# Side-chain swaps in a minibinder against a CheW-like domain

The starting design is a 63-residue minibinder with three helices, and it has no well-defined position on its target, a CheW-like domain-containing protein from Pseudomonadota. All structures and binding changes described here are computational predictions, not observations.

Target sequence: MSAASAIVGSVVSGWIACTFDDITLLIPMEDAGARVDADELVPSAQRLELGMLRWQDELWPAYRLDRELAPVEWQTSPTTVVLPVYANGQARGIVCDQIRSLDHPVAVSLYPIPGCLRERPSPVIALGLYATLRVGLVVRSDSLIRHLDATLGDSAR

Starting binder sequence: FKVKEFYEKMKKQLKAAGFASDEKVDEFLKFFAKNFEEFKEEDGGDDDEEEFIAEAFRRFLSQ

Co-folded model of the target and the binder:
């Protein structure tokens, strides 16, 4: 079991870096799917959903996130890409300005965030330092999906 | 290497990670700056600032 797997609580062999608004999420590669162009999404009637991902014979929403990791309205373009994220039999799409795979030989050093330094709930469990001076927010995929559901439950209702 | 630019990027990341107040972000940055002075006394080189930042980060998160 790698140090990353011990911190995340599951097998992690690499990361997908999803960048938007100067924020980078580091998502376990095992929990990510192949990128999807926005024009491949099934249309959605919900205002905050860019569209729907097809996965395991179901449709799952895709979102753009702000700097507090809350869904926001986003104007799609032909170059808009979506990263599928999977956990616990569910999927969510995350709009990314850039997607990079961080696998061998790229190393990510993880720095767990002490709970006493947090003042609000967050799906982020650690900071990751990789490639020169790049820093990303390490998330558990299940925590990210729960965060999205909780945030949308508040705003959608 | 642009130390001020790194600080501003780190501030954004810490806020997204759940550091809701400027006080907590300032606490991290003060700790970082203090260790930066100690590091400058030890070494200088092309990769030194990257190693310093990683080490300061490790020390801060290890308390």
């Amino acid at each position: 079991m790698s140090a990353a797997s011990a911190i995340v609580g599951s097998v992690v062999s690499g990361w997908i870096a999803c960048t938007f608004d100067d924020i980078t999420l580091l998502i376990p590669m095992e929990d990510a799917g192949a990128r999807v162009d926005a024009d491949e999404l099934v249309p959605s009637a919900q205002r905050l959903e860019l569209g729907m991902l097809r996965w395991q014979d179901e449709l799952w929403p895709a979102y753009r996130l702000d700097r507090e990791l809350a869904p926001v309205e986003w104007q799609t373009s032909p170059t808009t890409v979506v990263l599928p994220v999977y956990a616990n039999g569910q999927a969510r799409g995350i709009v990314c300005d850039q997607i990079r795979s961080l696998d061998h030989p790229v190393a990510v050093s993880l720095y767990p965030i002490p709970g006493c330094l947090r003042e609000r709930p967050s799906p982020v469990i650690a900071l990751g330092l990789y490639a020169t001076l790049r820093v990303g927010l390490v998330v558990r995929s299940d925590s990210l999906i729960r965060h999205l559901d909780a945030t949308l439950g508040d705003s959608a209702r | 290497f642009k130390v001020k630019e790194f600080y501003e990027k780190m501030k954004k990341q810490l806020k997204a990670a759940g550091f809701a107040s400027d006080e907590k972000v300032d606490e991290f940055l003060k700790f970082f700056a203090k260790n930066f002075e100690e590091f400058k006394e030890e070494d200088g080189g092309d990769d030194d600032e990257e190693e310093f930042i990683a080490e300061a980060f490790r020390r801060f998160l290890s308390q």

Each variant is compared with its parent, the best design up to that point. Swaps are always in the binder, and target residues are identified as such.

## Q13H

Q13 lies in helix 1 and, without a settled pose, has no contacts that can be assigned. The swap is predicted to improve binding, and this variant becomes the parent. H13 rests against target I23, V135, G136 and L137 and hydrogen-bonds to the backbone of target T24 and V135. Its compact ring probably anchors the helix by combining packing with polar bonds to these strands.

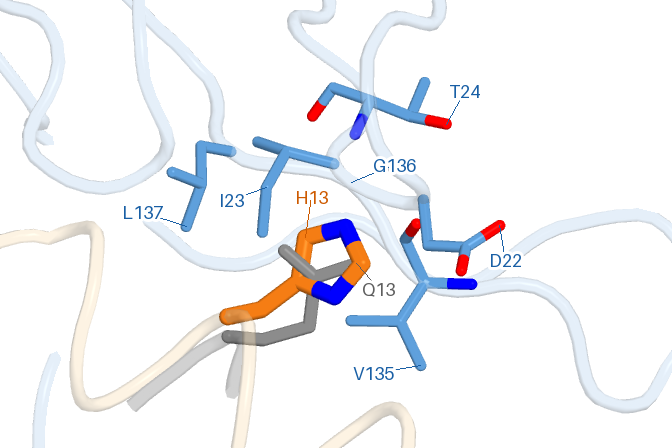
Q13H beside target I23, T24 and V135 to L137, with the old side chain gray, the new one orange and target residues blue. These views use one predicted model apiece and draw its polar contacts as dashes; only those that persist from model to model count as bonds in the text.

## A16E

A16, in helix 1, grazes target I23, R67, L69 and L137. If it becomes glutamate, the complex is expected to form far less readily. No reliable pose remains. Although target R67 could offer a countercharge, the largely nonpolar site probably has too little room for the longer side chain.

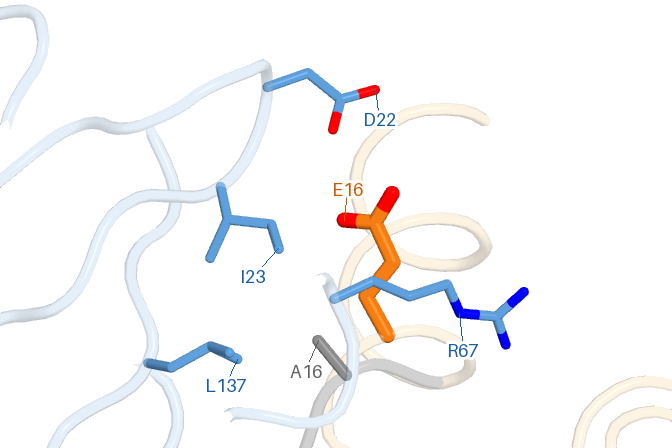
A16E with target D22, I23, R67 and L137.

## H13Y

In the parent, H13 packs against the target strands and bonds to the backbone of target T24 and V135. With H13Y, predicted binding comes out much weaker. The binder loses its defined placement. Tyrosine is larger and carries its polar group at the far tip, so it probably cannot reproduce the bonds made by histidine's ring.

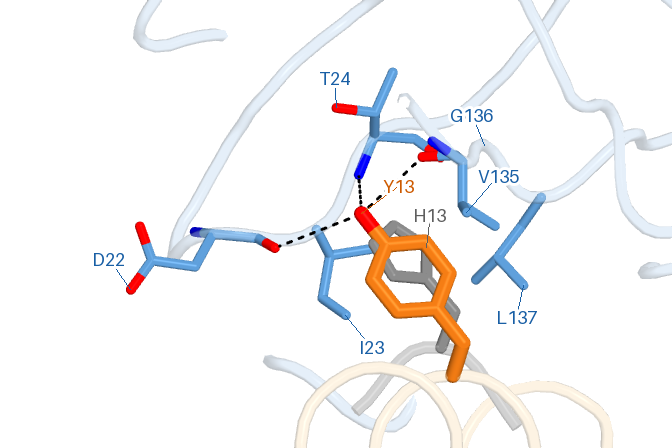
H13Y with target I23, T24, V135, G136 and L137.

## H13F

This swap replaces the same histidine, with its packing and its bonds to target T24 and V135, by phenylalanine. The computed effect on binding is strongly unfavorable. Again no dependable pose emerges. Phenylalanine has no side-chain donor or acceptor, which suggests that an aromatic ring alone is not enough here.

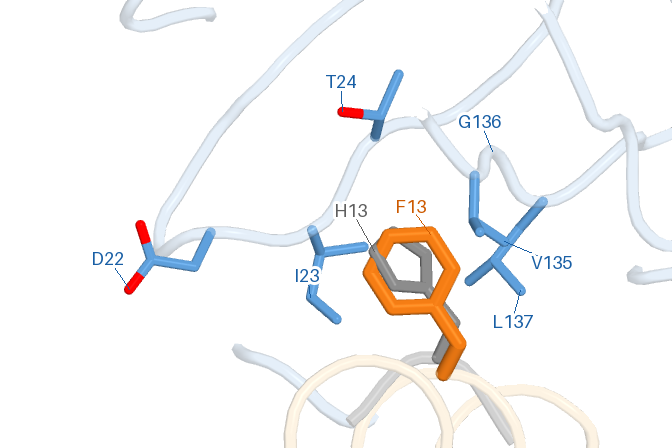
H13F with target I23, T24, V135, G136 and L137.

## F19M and A54I

F19, in the loop after helix 1, lies against target I113 and L117, while A54 in helix 3 makes no lasting target contact. Together the swaps are predicted to strengthen binding, and both are carried forward. M19 keeps the same partners and I54 reaches target L133, although binder A20 loses its contact with target E119. A more pliable loop side chain and added nonpolar packing could each help, but their contributions cannot be separated.

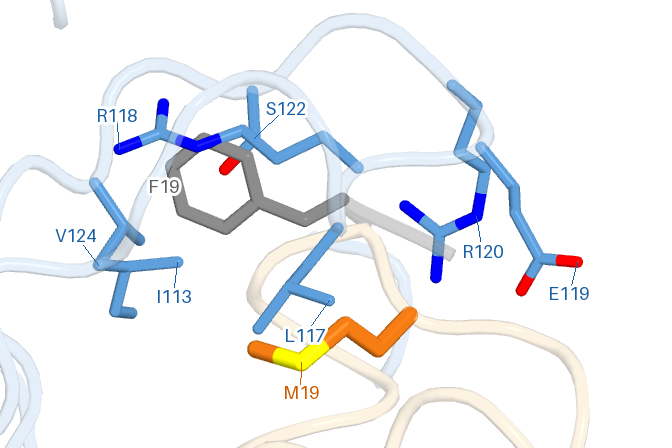
F19M with target I113, L117 to R120, S122 and V124.

## F28L

F28, in helix 2, packs against target P114 and L117. With leucine in its place, the modelled complex forms less readily. L28 has no persistent contact with the target. It is still hydrophobic, but apparently lacks the reach and broad face that let phenylalanine cover this patch.

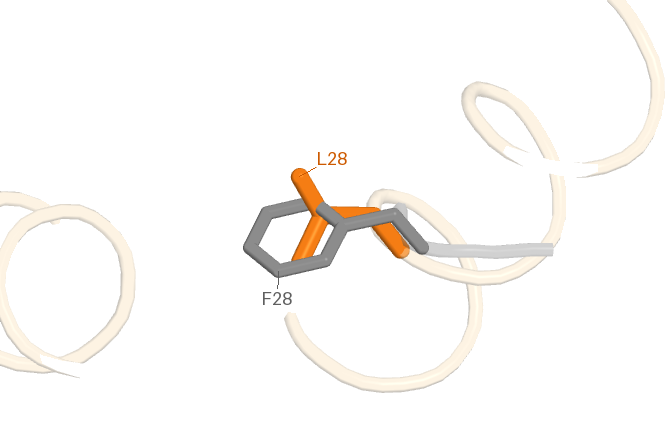
F28L with the old binder laid onto the new pose and no target residue near enough to draw.

## K9A

K9, in helix 1, only brushes target V135. With K9A, predicted binding is about equal to the parent's, and the lysine is retained. A9 packs against target V135, so a methyl group seems able to stand in for the lysine's light contact in this background.

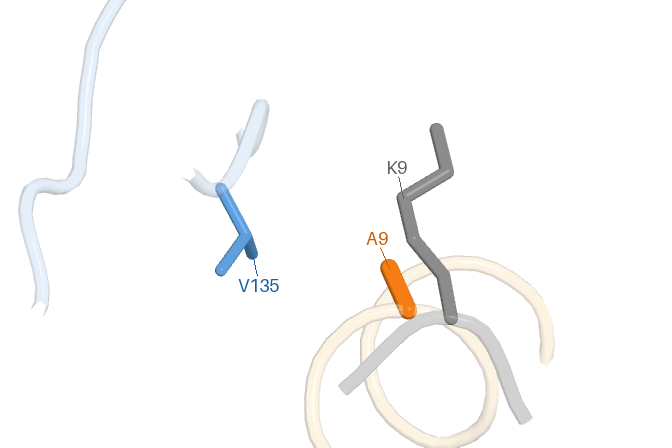
K9A with target V135.

## G18L and E27R

The loop residue G18 makes slight contact with target R120, and E27 in helix 2 has no steady target partner. The pair is computed to be highly unfavorable for binding. The variant has no trustworthy pose. Leucine may restrict the loop, or the charge reversal may disturb helix 2, but neither swap can be singled out.

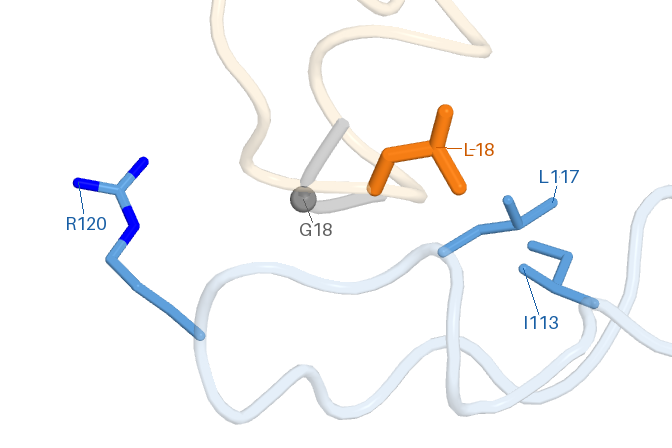
G18L with target I113, L117 and R120.

## M19Q

M19 sits against the nonpolar side chains of target I113 and L117. Swapping it for glutamine is predicted to impair binding. Q19 packs against target I113, R118 and S122, pairs its backbone with target E119 and R120, and hydrogen-bonds to the backbone of target V124. It no longer touches target L117, and the new bonds may not repay the cost of placing an amide in a hydrophobic site.

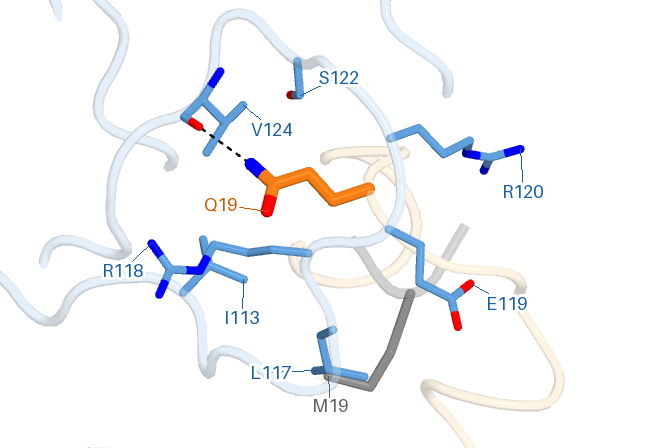
M19Q near target I113, L117 to R120, S122 and V124, with the old binder laid onto the new pose.

## F39L

F39, in helix 2, has no sustained contact with the target. If it becomes leucine, the complex is expected to form less readily. L39 also stays clear of the target, so interface contacts do not explain the result. The larger ring may support the binder's own fold.

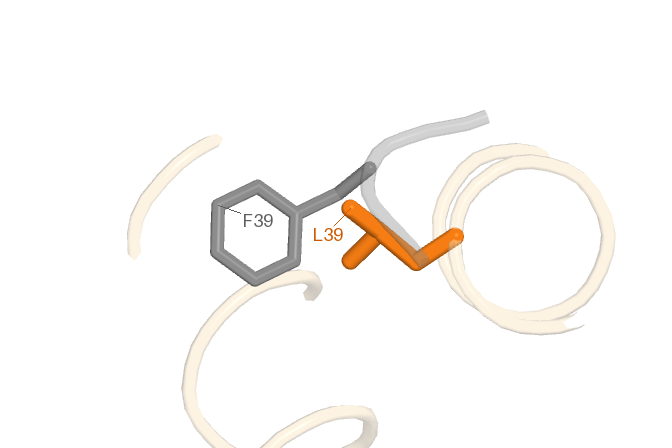
F39L with the old binder laid onto the new pose and no target residue within drawing range.

## G18Q

Here G18, which lightly touches target R120, is changed on its own. With glutamine, predicted binding comes out weaker than the parent's. Q18 packs against target R120 and forms a backbone-to-backbone hydrogen bond with target E119. These gains do not account for the decline. The loop may need glycine's backbone freedom, which would also fit the variant containing G18L.

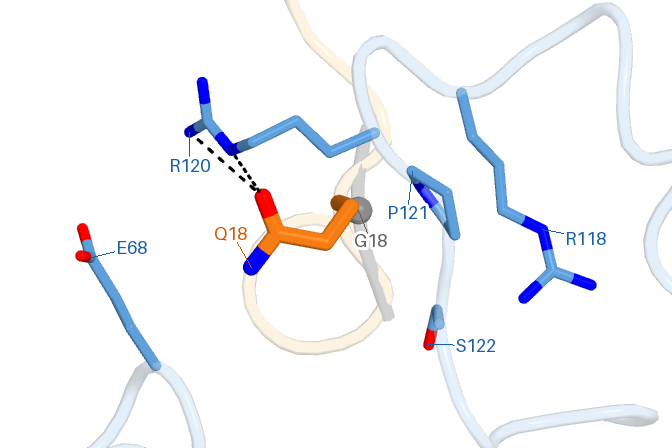
G18Q with target E68, R118 and R120 to S122.

## L61M

L61, near the end of helix 3, makes no regular contact with the target. The computed effect of L61M is strongly favorable, and the variant becomes the parent. M61 packs against target Y111 and P114. Elsewhere, binder A17 gains contact with target L137, and binder I54 with target T132. The longer, unbranched methionine probably reaches a surface that leucine misses and helps seat the whole binder.

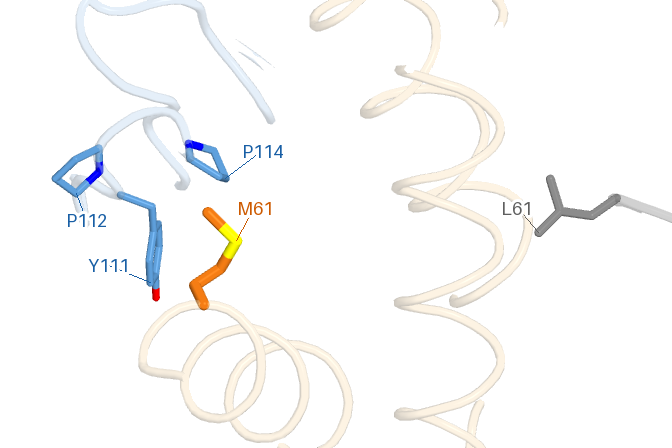
L61M near target Y111, P112 and P114, with the old binder laid onto the new pose.

## R58K

R58, in helix 3, lies against target Y111. Lysine keeps the charge but is predicted to impair binding greatly. K58 has no stable target contact, and the pose shifts. Binder K9, K15 and G18 find new contacts, but F6 leaves target V135, K9 loses its bond to target L133, and K12 no longer packs against target D22. Arginine's flat guanidinium group probably suits the tyrosine ring better than lysine's amine does.

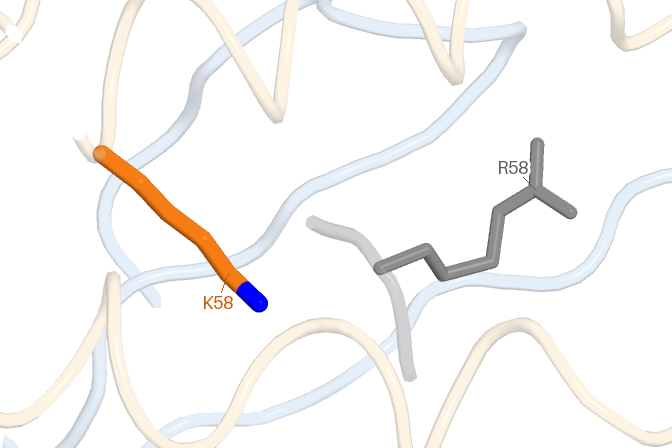
R58K with the old binder laid onto the new pose and no target residue close enough to show.

## A16I

In the current parent, A16 packs against target I23. With isoleucine here, the modelled complex forms much less readily. I16 touches target I23, R67, L69 and L137 and makes a backbone bond to target S122, but the binder moves. Its loop gains backbone bonds, while H13 loses its bond to target V135, K12 leaves target D22 and L14 leaves target L117. As with glutamate, the likely problem is bulk that displaces helix 1.

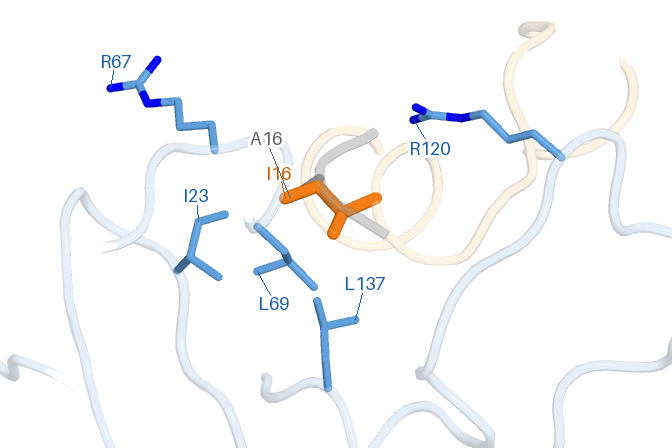
A16I with target I23, R67, L69, R120 and L137.

## F57M

F57, in helix 3, packs against target Y111 and L129. With F57M, predicted binding is weaker than the parent's. M57 holds neither contact, and the pose changes. Despite new contacts at binder K9, K15 and G18, L14 parts from target L117 and L127, and A17 from target L137. The rigid ring appears to brace the interface in a way that flexible methionine cannot.

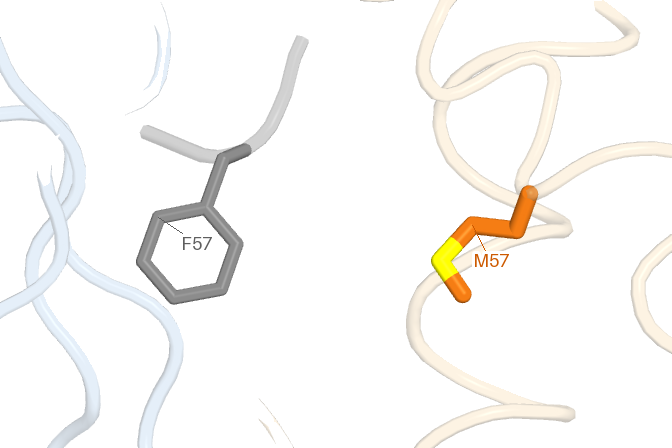
F57M with the old binder laid onto the new pose and no target residue near enough to appear.

## K24R

K24, in helix 2, rests against target E119. The computed effect of arginine here is very unfavorable. R24 touches target L117 as well as E119, and the binder shifts. Binder K15 and G18 gain backbone bonds, but L14 loses target L117 and L127, and M19 loses its backbone bond to target E119. The bulkier head group may pry the binder from its hydrophobic contacts.

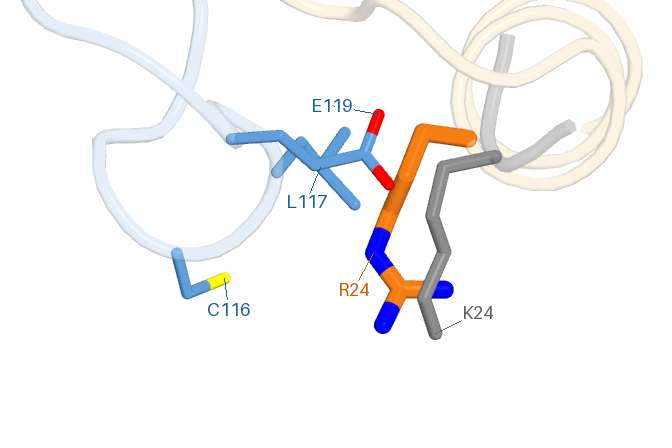
K24R with target C116, L117 and E119.

## M19R

In this parent, M19 packs against target I113, L117, R118, S122 and V124, and its backbone bonds to target E119 and R120. M19R is predicted to weaken binding sharply. R19 touches target R120 and S122 and bonds to the backbone of target P121, bringing its positive charge close to that of R120. Binder A17 and G18 gain contacts, while K9 and K12 lose some. Repulsion probably compounds the loss of nonpolar packing already suggested by M19Q.

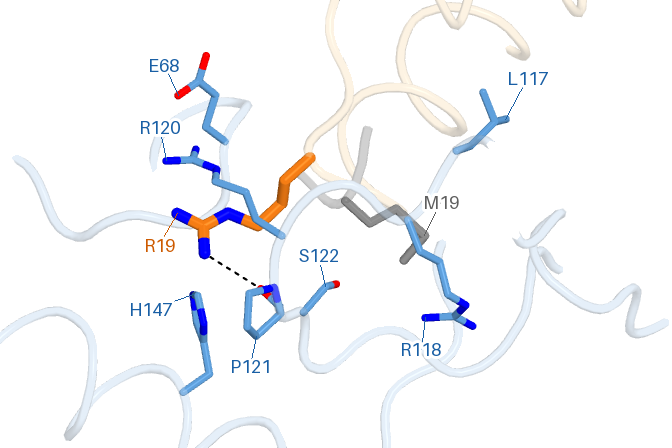
M19R with target E68, L117, R118, R120 to S122 and H147.

## H13F in the parent carrying M61

H13 still packs against target I23 and V135 to L137 and bonds to the backbone of target T24 and V135. If it becomes phenylalanine in this background, the complex is expected to form far less readily. F13 keeps the packing and also touches target T24, but both hydrogen bonds disappear. Binder K12 also loses its packing on target D22, and A17 on target L137. Because the ring still occupies the site, the missing bonds are the likeliest cause.

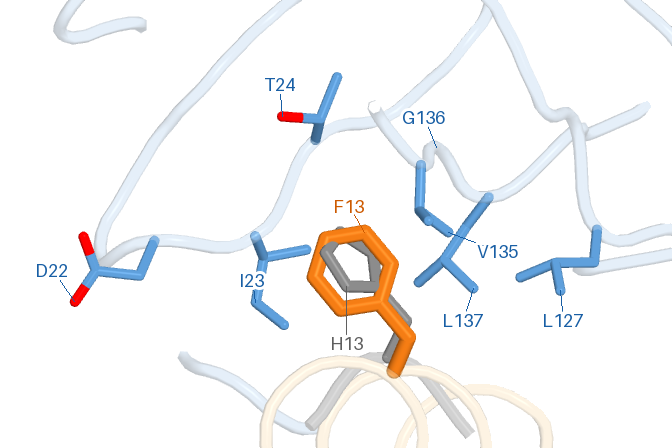
H13F with target D22 to T24, L127 and V135 to L137.

## The resulting design

The best design is the L61M variant, which carries Q13H, F19M, A54I and L61M. Its interface is modelled with confidence, and its predicted binding is much stronger than that of the starting design.

Final binder sequence: FKVKEFYEKMKKHLKAAGMASDEKVDEFLKFFAKNFEEFKEEDGGDDDEEEFIIEAFRRFMSQ

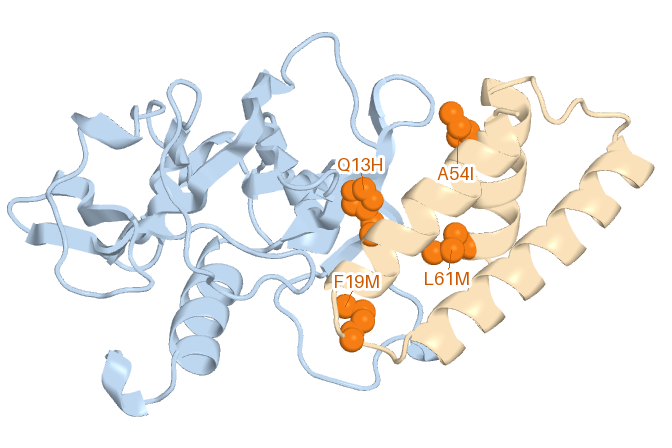
The whole final complex, with the target pale blue, the binder pale orange and side chains that differ from the start shown as orange spheres.

## What the target wants from a binder

Along helix 1, the predictions favor histidine at position 13, where it both packs and bonds to the backbone of target T24 and V135, and a small alanine at 16. Binder F6, M10 and L14 add hydrophobic contacts, and K12 forms a salt bridge with target D22, though these positions are not varied. Position 9 tolerates alanine in the one background tested.

In the loop, the predictions favor glycine at 18 and nonpolar methionine at 19, which fits against target I113, L117 and V124 while the loop backbone bonds to target E119 and R120. In helix 2 they favor lysine at 24, phenylalanine at 28 against target P114 and L117, and phenylalanine at 39, away from the interface. In helix 3 they favor F57, R58 and M61 around target Y111. Binder I54 packs against target T132 and L133, but its benefit is not separated from that of M19.

The swaps to avoid, on these predictions, are larger aromatics at 13, added bulk at 16 or 18, polar or positive side chains at 19, and replacement of the rings at 28, 39 and 57. Even exchanging lysine and arginine is predicted to be costly at 24 and 58, and new local contacts are no sign of improvement when they displace the existing anchors.